Engineer: The target is a bacterial DUF2007 domain-containing protein: MDEKLVTISTHGTIMDAEIEKSLLESEGIEGFIRNLFANALYPGLLGEVELQVREEDVEKALVALGR

The starting nanobody, numbered sequentially along its chain, is: QVQLQESGGGLVQAGGSLRLSCAASGNISSILRIGWYRQAPGKERELVASIFRSGLKLYADSVKGRFTISRDNAKNTVYLQMNSLKPEDTAVYYCAALVLYSIDGRLYVRGDYDYWGQGTQVTVSS

Folding the sequences together gives this model.
């Protein structure tokens, strides 16, 4: 896997990120959730859940999200 | 790190045409999307058209069939060809760029648009 992931949005909860990820997947776009809260290396970065897509999918993802 | 300069605005009769230009400079390789927005007095800024790095184009319903967005990569310039202009098209037109950021190897998009031009006035008289 040599493609790069791009963070396209951040959310306060995993549930909000999952909702947006589900929208992307309904349009055929694979989403990846990165939960900074669960990473012990970043104890000061609370409440940030990142939604990522492959770099090649950024344009499609933005269109799908109405952005 | 990205600078945008609009040009081509002016006064035109209804039914006429104008072509707007948005010249980009600076870190242009980071640009994912350039869009044209317009704002009439007392109204909210609205998207008119956008063009992605891939060449994908989007238009507001109010301008479909009348406006065409295009890009000249050799000149790093995006154009908005505006035909069949109406008084309702009167506004300040802005170009805006969305860029891809790279910090410590992490790639992200910060918002909807990161850089804006100063705007160019378009006035359509009836």
């Amino acid at each position: 896997m040599d493609e790069k992931l791009v963070t396209i949005s951040t959310h306060g909860t995993i549930m909000d990120a999952e909702i947006e990820k589900s929208l992307l997947e309904s349009e055929g776009i694979e989403g990846f959730i990165r939960n900074l809260f669960a990473n012990a290396l970043y104890p000061g970065l609370l409440g940030e859940v990142e939604l990522q897509v492959r770099e090649e999918d950024v344009e499609k993802a933005l269109v799908a999200l109405g952005r | 790190q990205v600078q945008l300069q609009e040009s081509g605005g002016g006064l035109v009769q209804a039914g006429g045409s104008l072509r707007l230009s948005c010249a980009a400079s600076g870190n242009i390789s980071s640009i994912l999307r350039i869009g044209w927005y317009r704002q009439a007095p007392g109204k909210e800024r609205e998207l008119v058209a956008s063009i992605f790095r891939s060449g994908l184009k989007l238009y507001a319903d109010s301008v479909k069939g009348r406006f065409t967005i295009s890009r000249d990569n050799a000149k790093n310039t995006v154009y908005l060809q505006m035909n069949s202009l109406k008084p309702e098209d009167t506004a300040v037109y802005y170009c805006a760029a969305l860029v891809l950021y790279s910090i410590d190897g992490r790639l992200y998009v910060r918002g909807d648009y990161d850089y804006w031009g100063q705007g160019t006035q378009v006035t359509v008289s009836s």

Analyst: The structures and effects on binding discussed here are computed, so they are plausible estimates rather than measurements.

Engineer: Does Ser54Pro with Gly111Asn undermine what the starting nanobody already does well?

Analyst: Yes, the pair is predicted to weaken binding. In the binder's CDR2, Ser54 hydrogen-bonds to target Glu59 through both backbone and side chain, while proline, which has no donor, merely rests against it. In CDR3, Asn111 only grazes target Arg67, where Gly111 makes a backbone hydrogen bond. Binder Asp112 loses its salt bridge to Arg67, although binder Arg53 gains one to Glu59. The missing hydrogen bonds may explain the loss, and the starting design stays.

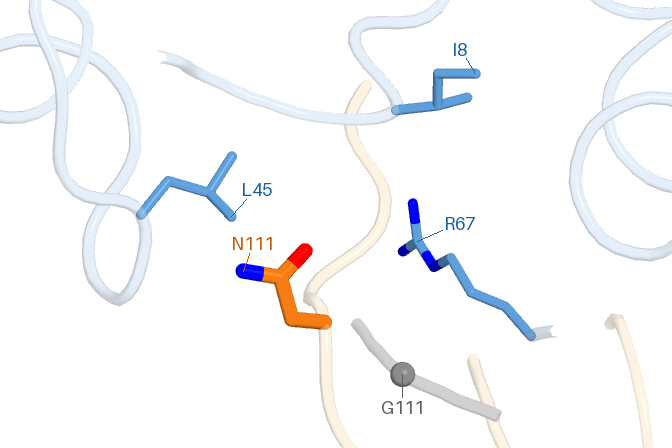
Gly111Asn near target Ile8, Leu45 and Arg67, with the old residue in gray, the new in orange and the target's residues in blue. The close-ups each come from a single predicted structure, whose polar contacts are dashed; the text goes by what most predictions agree on, which may be fewer bonds.

Engineer: What is the net effect on binding of Phe52Trp with Tyr108Phe?

Analyst: A predicted net gain, and both mutations carry forward. In CDR2, Trp52 keeps phenylalanine's packing against target Glu59 and Val63 and also reaches Leu62. In CDR3, the ring at 108 lies against target Thr7 with or without its hydroxyl. Binder Leu56 now meets Glu59, while Ser54 loses its backbone bond there. The larger indole plausibly buries more of the target's helix, but neither mutation is tested alone.

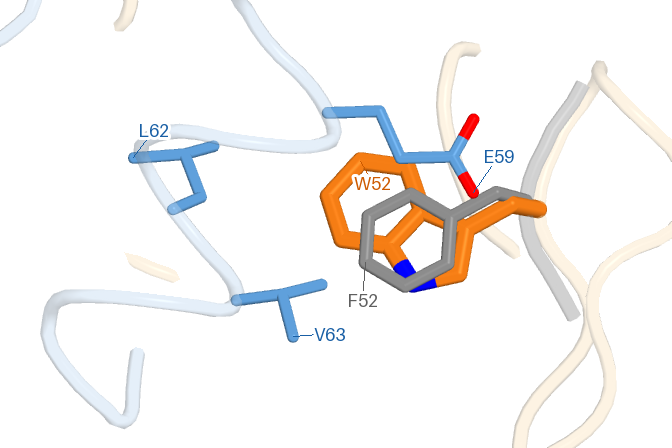
Phe52Trp beside target Glu59, Leu62 and Val63.

Engineer: Would ordering Arg106Tyr give me a better binder than I have now?

Analyst: Yes, a better binder is predicted, and it becomes the best design so far. Arg106 in CDR3 forms a salt bridge with target Glu50 but sits close to the positive charge of target Arg34. Tyrosine packs against Glu50 and hydrogen-bonds to both it and target Thr7. It probably suits this patch of mixed charges by keeping polar contacts without the repulsion.

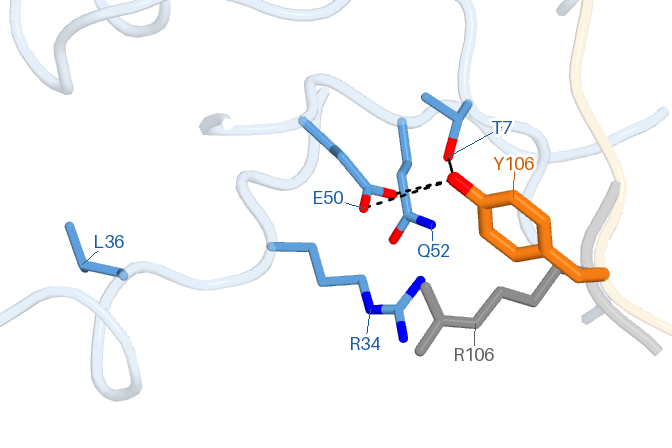
Arg106Tyr among target Thr7, Arg34, Leu36, Glu50 and Gln52.

Engineer: Does Arg53Lys undermine the best design so far?

Analyst: No, it is expected to keep pace. Neither residue at this CDR2 position holds a steady contact with the target, and the positive charge is preserved. Arg53 stays.

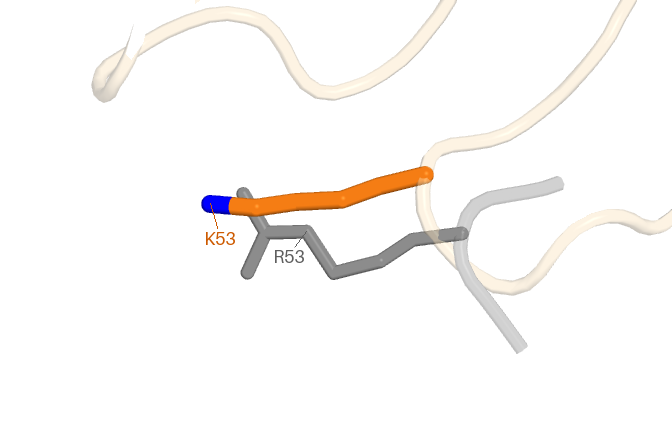
Arg53Lys, with no target residue close enough to draw.

Engineer: What is the net effect of combining Ser54Phe, Leu100Trp, Leu107Val and Val109Arg?

Analyst: A large predicted loss, so none is kept. The mutant cannot be placed reliably on the target, leaving only the old contacts as clues. Binder Ser54 hydrogen-bonds to target Glu59, while CDR3 residues Leu100 and Leu107 cover target Val6, and Val109 lies against target Ile8. Removing a hydroxyl, reshaping the nonpolar packing and introducing a charge beside it could each contribute.

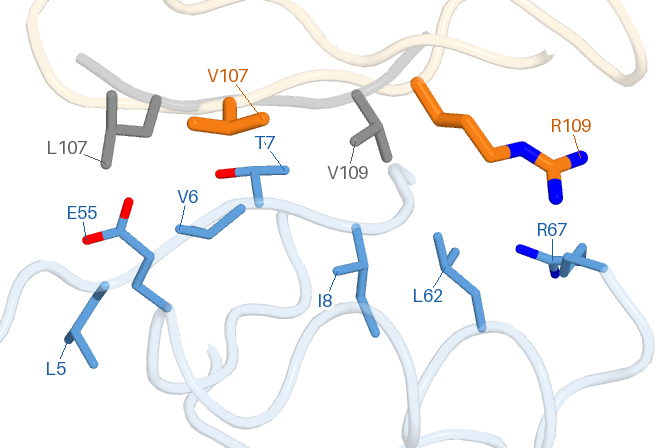
Leu107Val and Val109Arg with target residues including Val6, Thr7, Ile8 and Leu62.

Engineer: Would ordering Gly111Glu get me a better binder?

Analyst: No, an equivalent one by prediction, so it is not adopted here. Glutamate leans against target Arg67 in place of glycine's backbone hydrogen bond. Binder Asp112 loses its salt bridge to that arginine, while binder Val109 gains contact with target Leu62. These changes may roughly cancel.

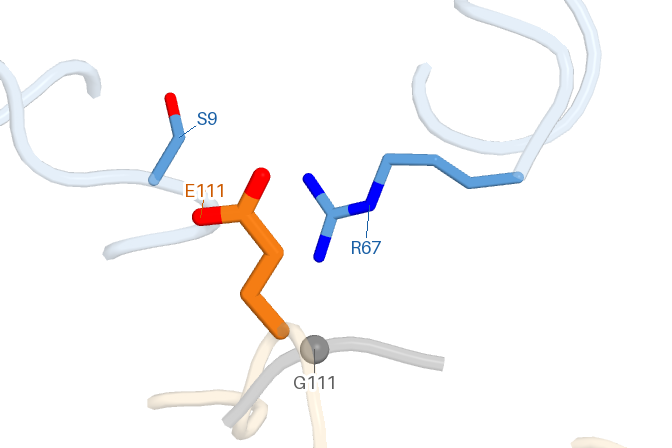
Gly111Glu near target Ser9 and Arg67.

Engineer: Does combining Ser102Asp, Gly111Glu, Tyr113Leu and Asp114Gln undermine what the design does well?

Analyst: No, it is predicted to build on it, and all four CDR3 mutations carry forward. Positions 102, 113 and 114 have no lasting target contact before or after. Glu111 only brushes target Arg67, which loses its bonds to binder positions 111 and 112. Over in CDR2, Ser54 regains its backbone bond to target Glu59, and Leu56 and Leu58 settle against target Val63. The benefit may therefore be indirect, through how the nanobody sits, and no single mutation can take the credit.

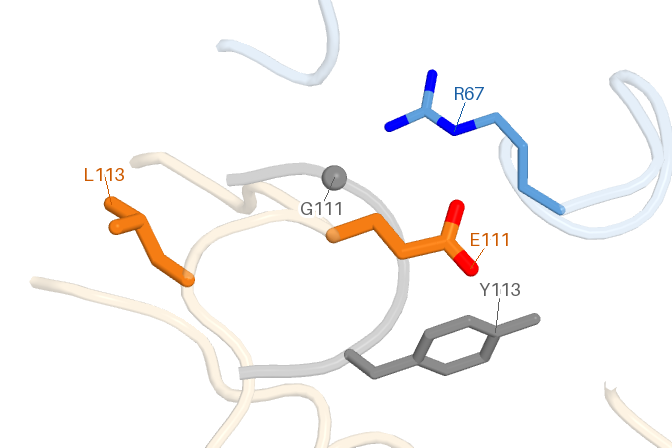
Gly111Glu and Tyr113Leu with target Arg67.

Engineer: What happens to binding overall with Leu32Gly, Arg33Lys, Trp52Met and Val109Asn?

Analyst: It is predicted to fall sharply, and the mutant is dropped. No trustworthy bound arrangement emerges. Beforehand, CDR1 residue Leu32 skims target Val58, and its neighbor Arg33 hydrogen-bonds to the backbone of target Arg67. Binder Trp52 and Val109 both cover target Leu62. A slimmer methionine and a polar asparagine might expose that patch, and glycine might loosen CDR1, but the causes cannot be separated.

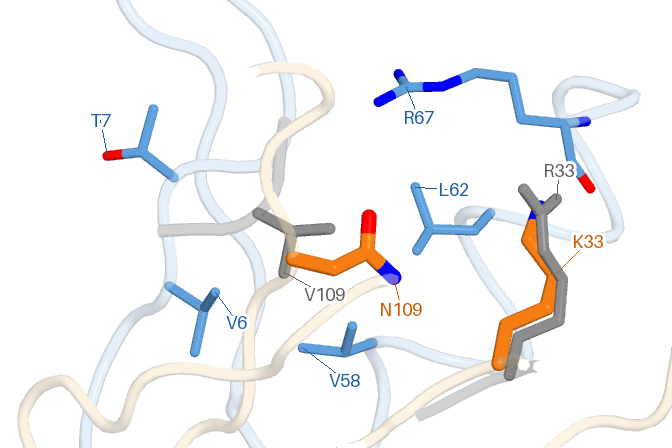
Val109Asn and Arg33Lys, laid onto the earlier design's pose, with target Val6, Thr7, Val58, Leu62 and Arg67.

Engineer: Would I get a better binder by ordering Arg53Asn, Ser54Arg, Leu107Gln and Glu111Leu?

Analyst: No, a far worse one is expected, so the design stays as it is. Gln107 keeps leucine's backbone bond to target Thr7 and contact with Val6, but loses the packing against Lys4. Arg54 reaches target Glu56 while giving up serine's side-chain bond to Glu59. Binder position 53 remains marginal, and Leu111 loses the faint touch on target Arg67. The changes at 54 and 107 seem the likeliest causes.

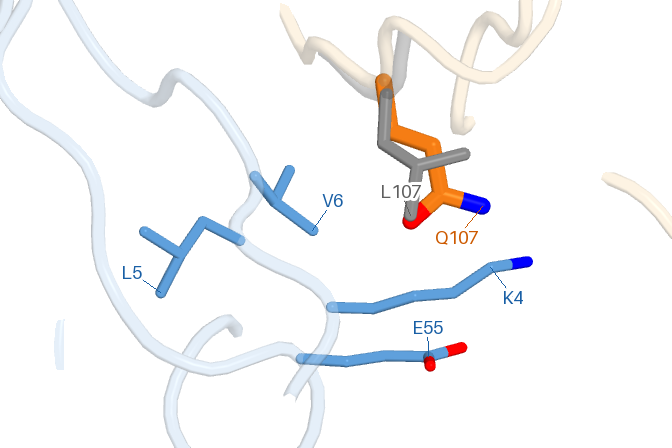
Leu107Gln beside target Lys4, Leu5, Val6 and Glu55.

Engineer: Does Tyr101His set the design back?

Analyst: No, predicted binding holds level. Neither ring at this CDR3 position engages the target steadily. Neighboring Leu100 picks up contact with target Glu55 without evident benefit, so Tyr101 stays.

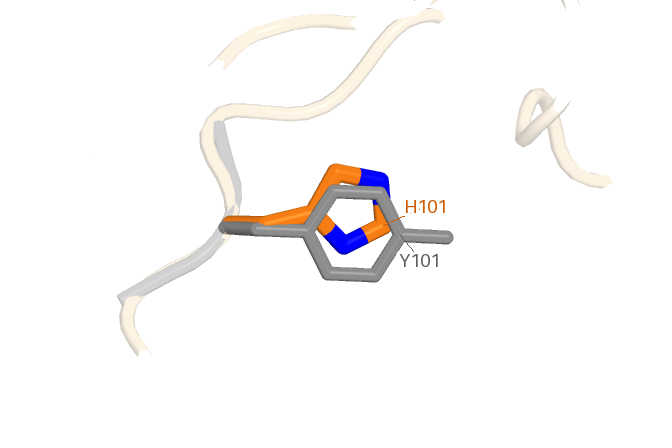
Tyr101His, with no target residue near enough to show.

Engineer: What is the net effect of Arg53Lys, Tyr106Glu, Phe108Tyr and Gln114Met?

Analyst: A net loss in modelled binding, and none is retained. Glu106 forms a salt bridge with target Arg34 but gives up tyrosine's hydrogen bonds and packing with Thr7 and Glu50. Contacts at the other three positions are unchanged. Binder Glu111 gains a salt bridge to target Arg67, and Ser54 loses its backbone bond to target Glu59. The new charge pairs apparently fail to repay the losses, perhaps partly because target Glu50 repels an acid at 106.

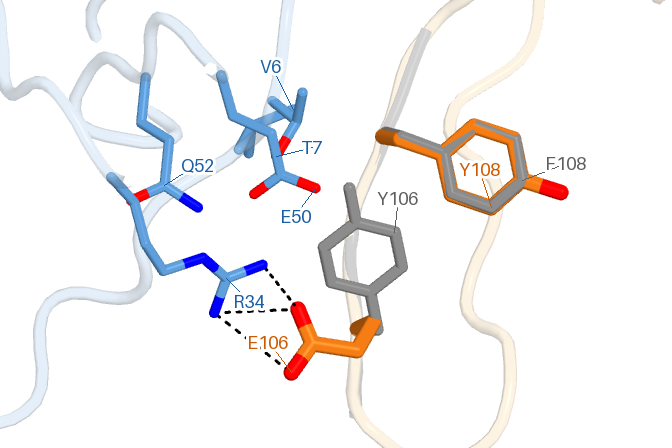
Tyr106Glu and Phe108Tyr with target Val6, Thr7, Arg34, Glu50 and Gln52.

Engineer: Would ordering Arg110Asn improve on what I have?

Analyst: No, it is predicted to bind about as well, and Arg110 stays. This CDR3 position has no stable target contact either way. Binder Leu100 gains packing with target Glu55 and binder Glu111 pairs with target Arg67, while the backbone bond from Ser54 to target Glu59 disappears.

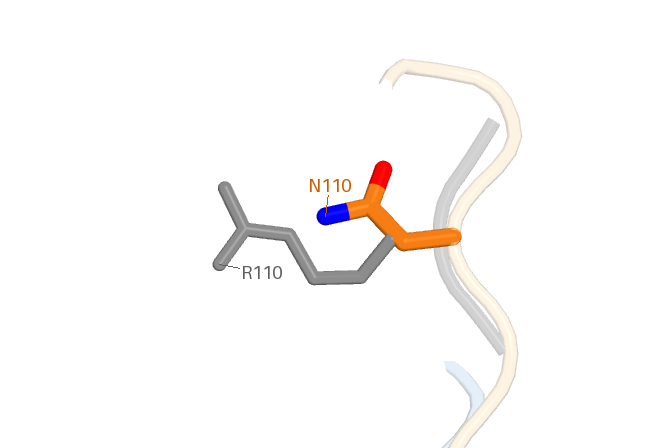
Arg110Asn, with no target residue within drawing range.

Engineer: Do Arg33His, Leu56Phe, Tyr106Trp and Leu107Gln together undermine the best design so far?

Analyst: Yes, severely in the prediction, so they are set aside. The shorter His33 loses arginine's hydrogen bond to target Arg67, and Gln107 again loses target Lys4. Phe56 still meets target Val63, but binder Leu58 no longer does. Trp106 keeps the hydrogen bonds to target Thr7 and Glu50, though not the packing on Thr7. Leu107Gln has now appeared in two large losses, which casts suspicion on it without isolating it.

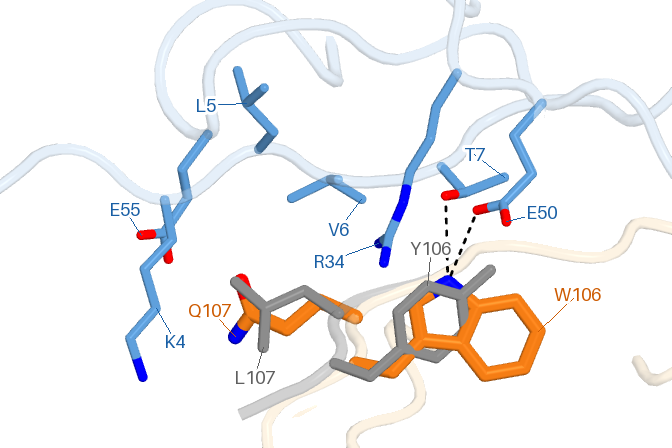
Tyr106Trp and Leu107Gln with target residues including Lys4, Val6, Thr7 and Glu50.

Engineer: What is the net effect of Arg53Lys on the present design?

Analyst: No net effect is predicted. Arginine and lysine both just graze target Glu59, so there seems little to gain or lose despite the opposite charges. Arg53 remains.

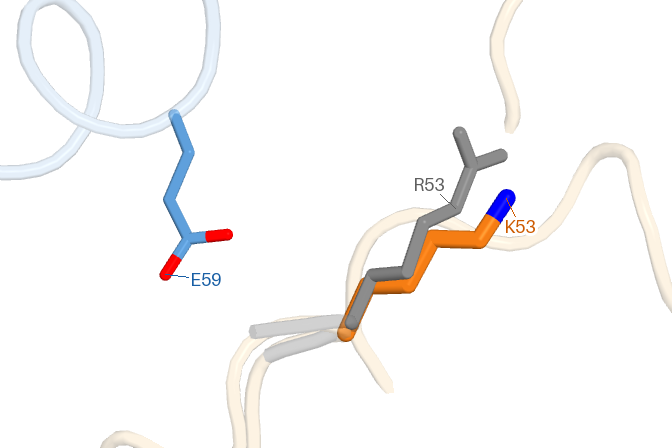
Arg53Lys near target Glu59.

Engineer: Would Lys57Thr be a better binder to order?

Analyst: No, the prediction is for an equivalent one, and Lys57 is kept. Although its CDR2 neighbors Leu56 and Leu58 touch target Val63, neither lysine nor threonine makes a steady contact, perhaps because this side chain points away.

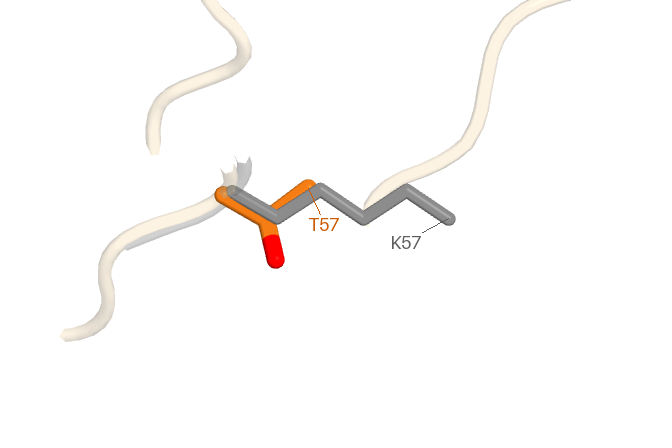
Lys57Thr, with no target residue close enough to appear.

Engineer: Does Leu58Phe with Tyr101His undermine anything?

Analyst: No, computed binding keeps pace, though neither mutation is adopted. Phe58 loses leucine's contact with target Val63, position 101 stays out of contact, and binder Leu100 again reaches target Glu55. This suggests that the Leu58 contact is dispensable or easily offset.

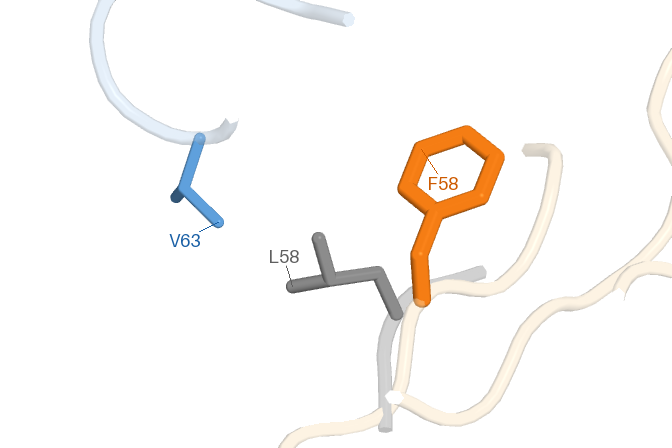
Leu58Phe near target Val63.

Engineer: What is the net effect of Leu107Ile with Phe108Pro?

Analyst: A large loss in predicted binding, and both are discarded. Ile107 preserves leucine's contacts with target Lys4, Val6 and Thr7, but Pro108 scarcely reaches Thr7, where phenylalanine packs. Binder Ser54 loses its backbone bond to target Glu59. New contacts, including a salt bridge from binder Asp102 to target Lys4, do not compensate. Proline may strain the stretch of CDR3 that pairs with the target's strand, though isoleucine could share the blame.

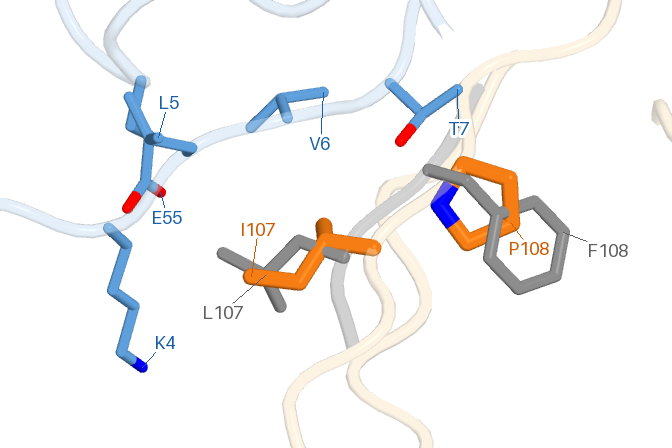
Leu107Ile and Phe108Pro beside target Lys4, Leu5, Val6, Thr7 and Glu55.

Engineer: Would ordering Ile34Thr give me a better binder?

Analyst: No, a comparable one is expected, so Ile34 stays. Neither residue at this CDR1 position holds on to the target. Binder Ser54 loses its backbone bond to target Glu59 at no apparent cost.

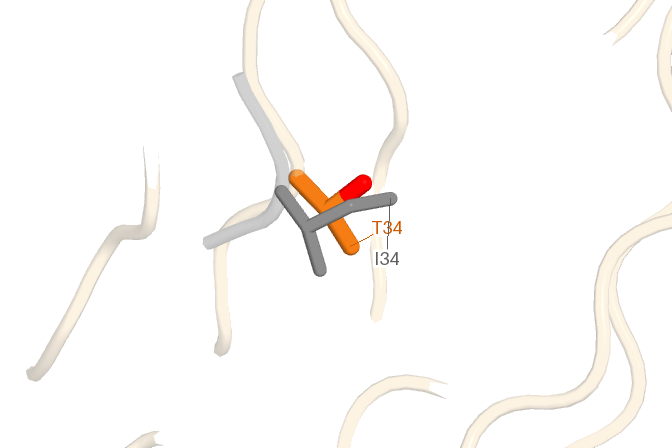
Ile34Thr, with no target residue near enough to draw.

Engineer: Which design is best overall?

Analyst: The one carrying Phe52Trp, Ser102Asp, Arg106Tyr, Tyr108Phe, Gly111Glu, Tyr113Leu and Asp114Gln. It is predicted to bind far better than the start, with a confidently modelled interface. Its sequence is: QVQLQESGGGLVQAGGSLRLSCAASGNISSILRIGWYRQAPGKERELVASIWRSGLKLYADSVKGRFTISRDNAKNTVYLQMNSLKPEDTAVYYCAALVLYDIDGYLFVREDLQYWGQGTQVTVSS

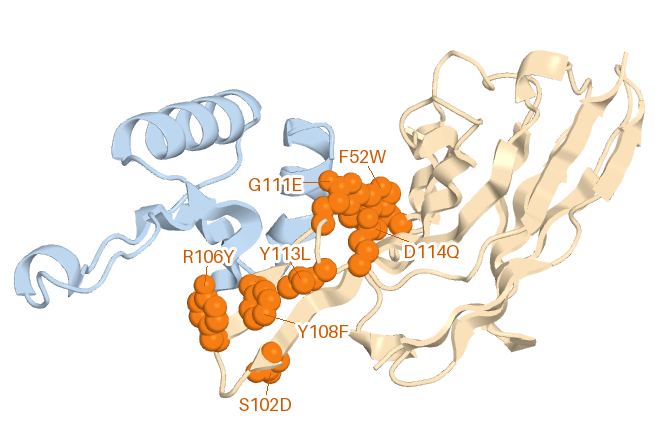
The final complex, with the target in pale blue, the binder in pale orange and side chains that differ from the start as orange spheres.

Engineer: What does this target want from a binder?

Analyst: The predictions favor a grip on both a strand and a helix. Along the strand, binder Leu107 and Val109 make backbone hydrogen bonds with target Thr7, supported by nonpolar side chains: Leu100 and Leu107 over target Val6, and Phe108 against Thr7. At binder position 106 they favor tyrosine, a neutral ring that hydrogen-bonds to target Thr7 and Glu50 and is the only gain traced to a single mutation.

On the helix, they favor a large aromatic at binder position 52, spanning target Glu59, Leu62 and Val63, with a small hydrogen-bond donor at 54 and a nonpolar residue at 56. Binder Arg33 supplies a long donor that reaches the backbone of target Arg67. Binder positions 34, 53, 57, 101 and 110 tolerate the single mutations tried.

The predictions lean against proline at 54 or 108, bulky residues at 54, a charge at 106, and polar residues at 107 or 109, although most of that evidence comes from combined mutations. Extra salt bridges bring no reliable predicted gain, so the packing and strand pairing come first.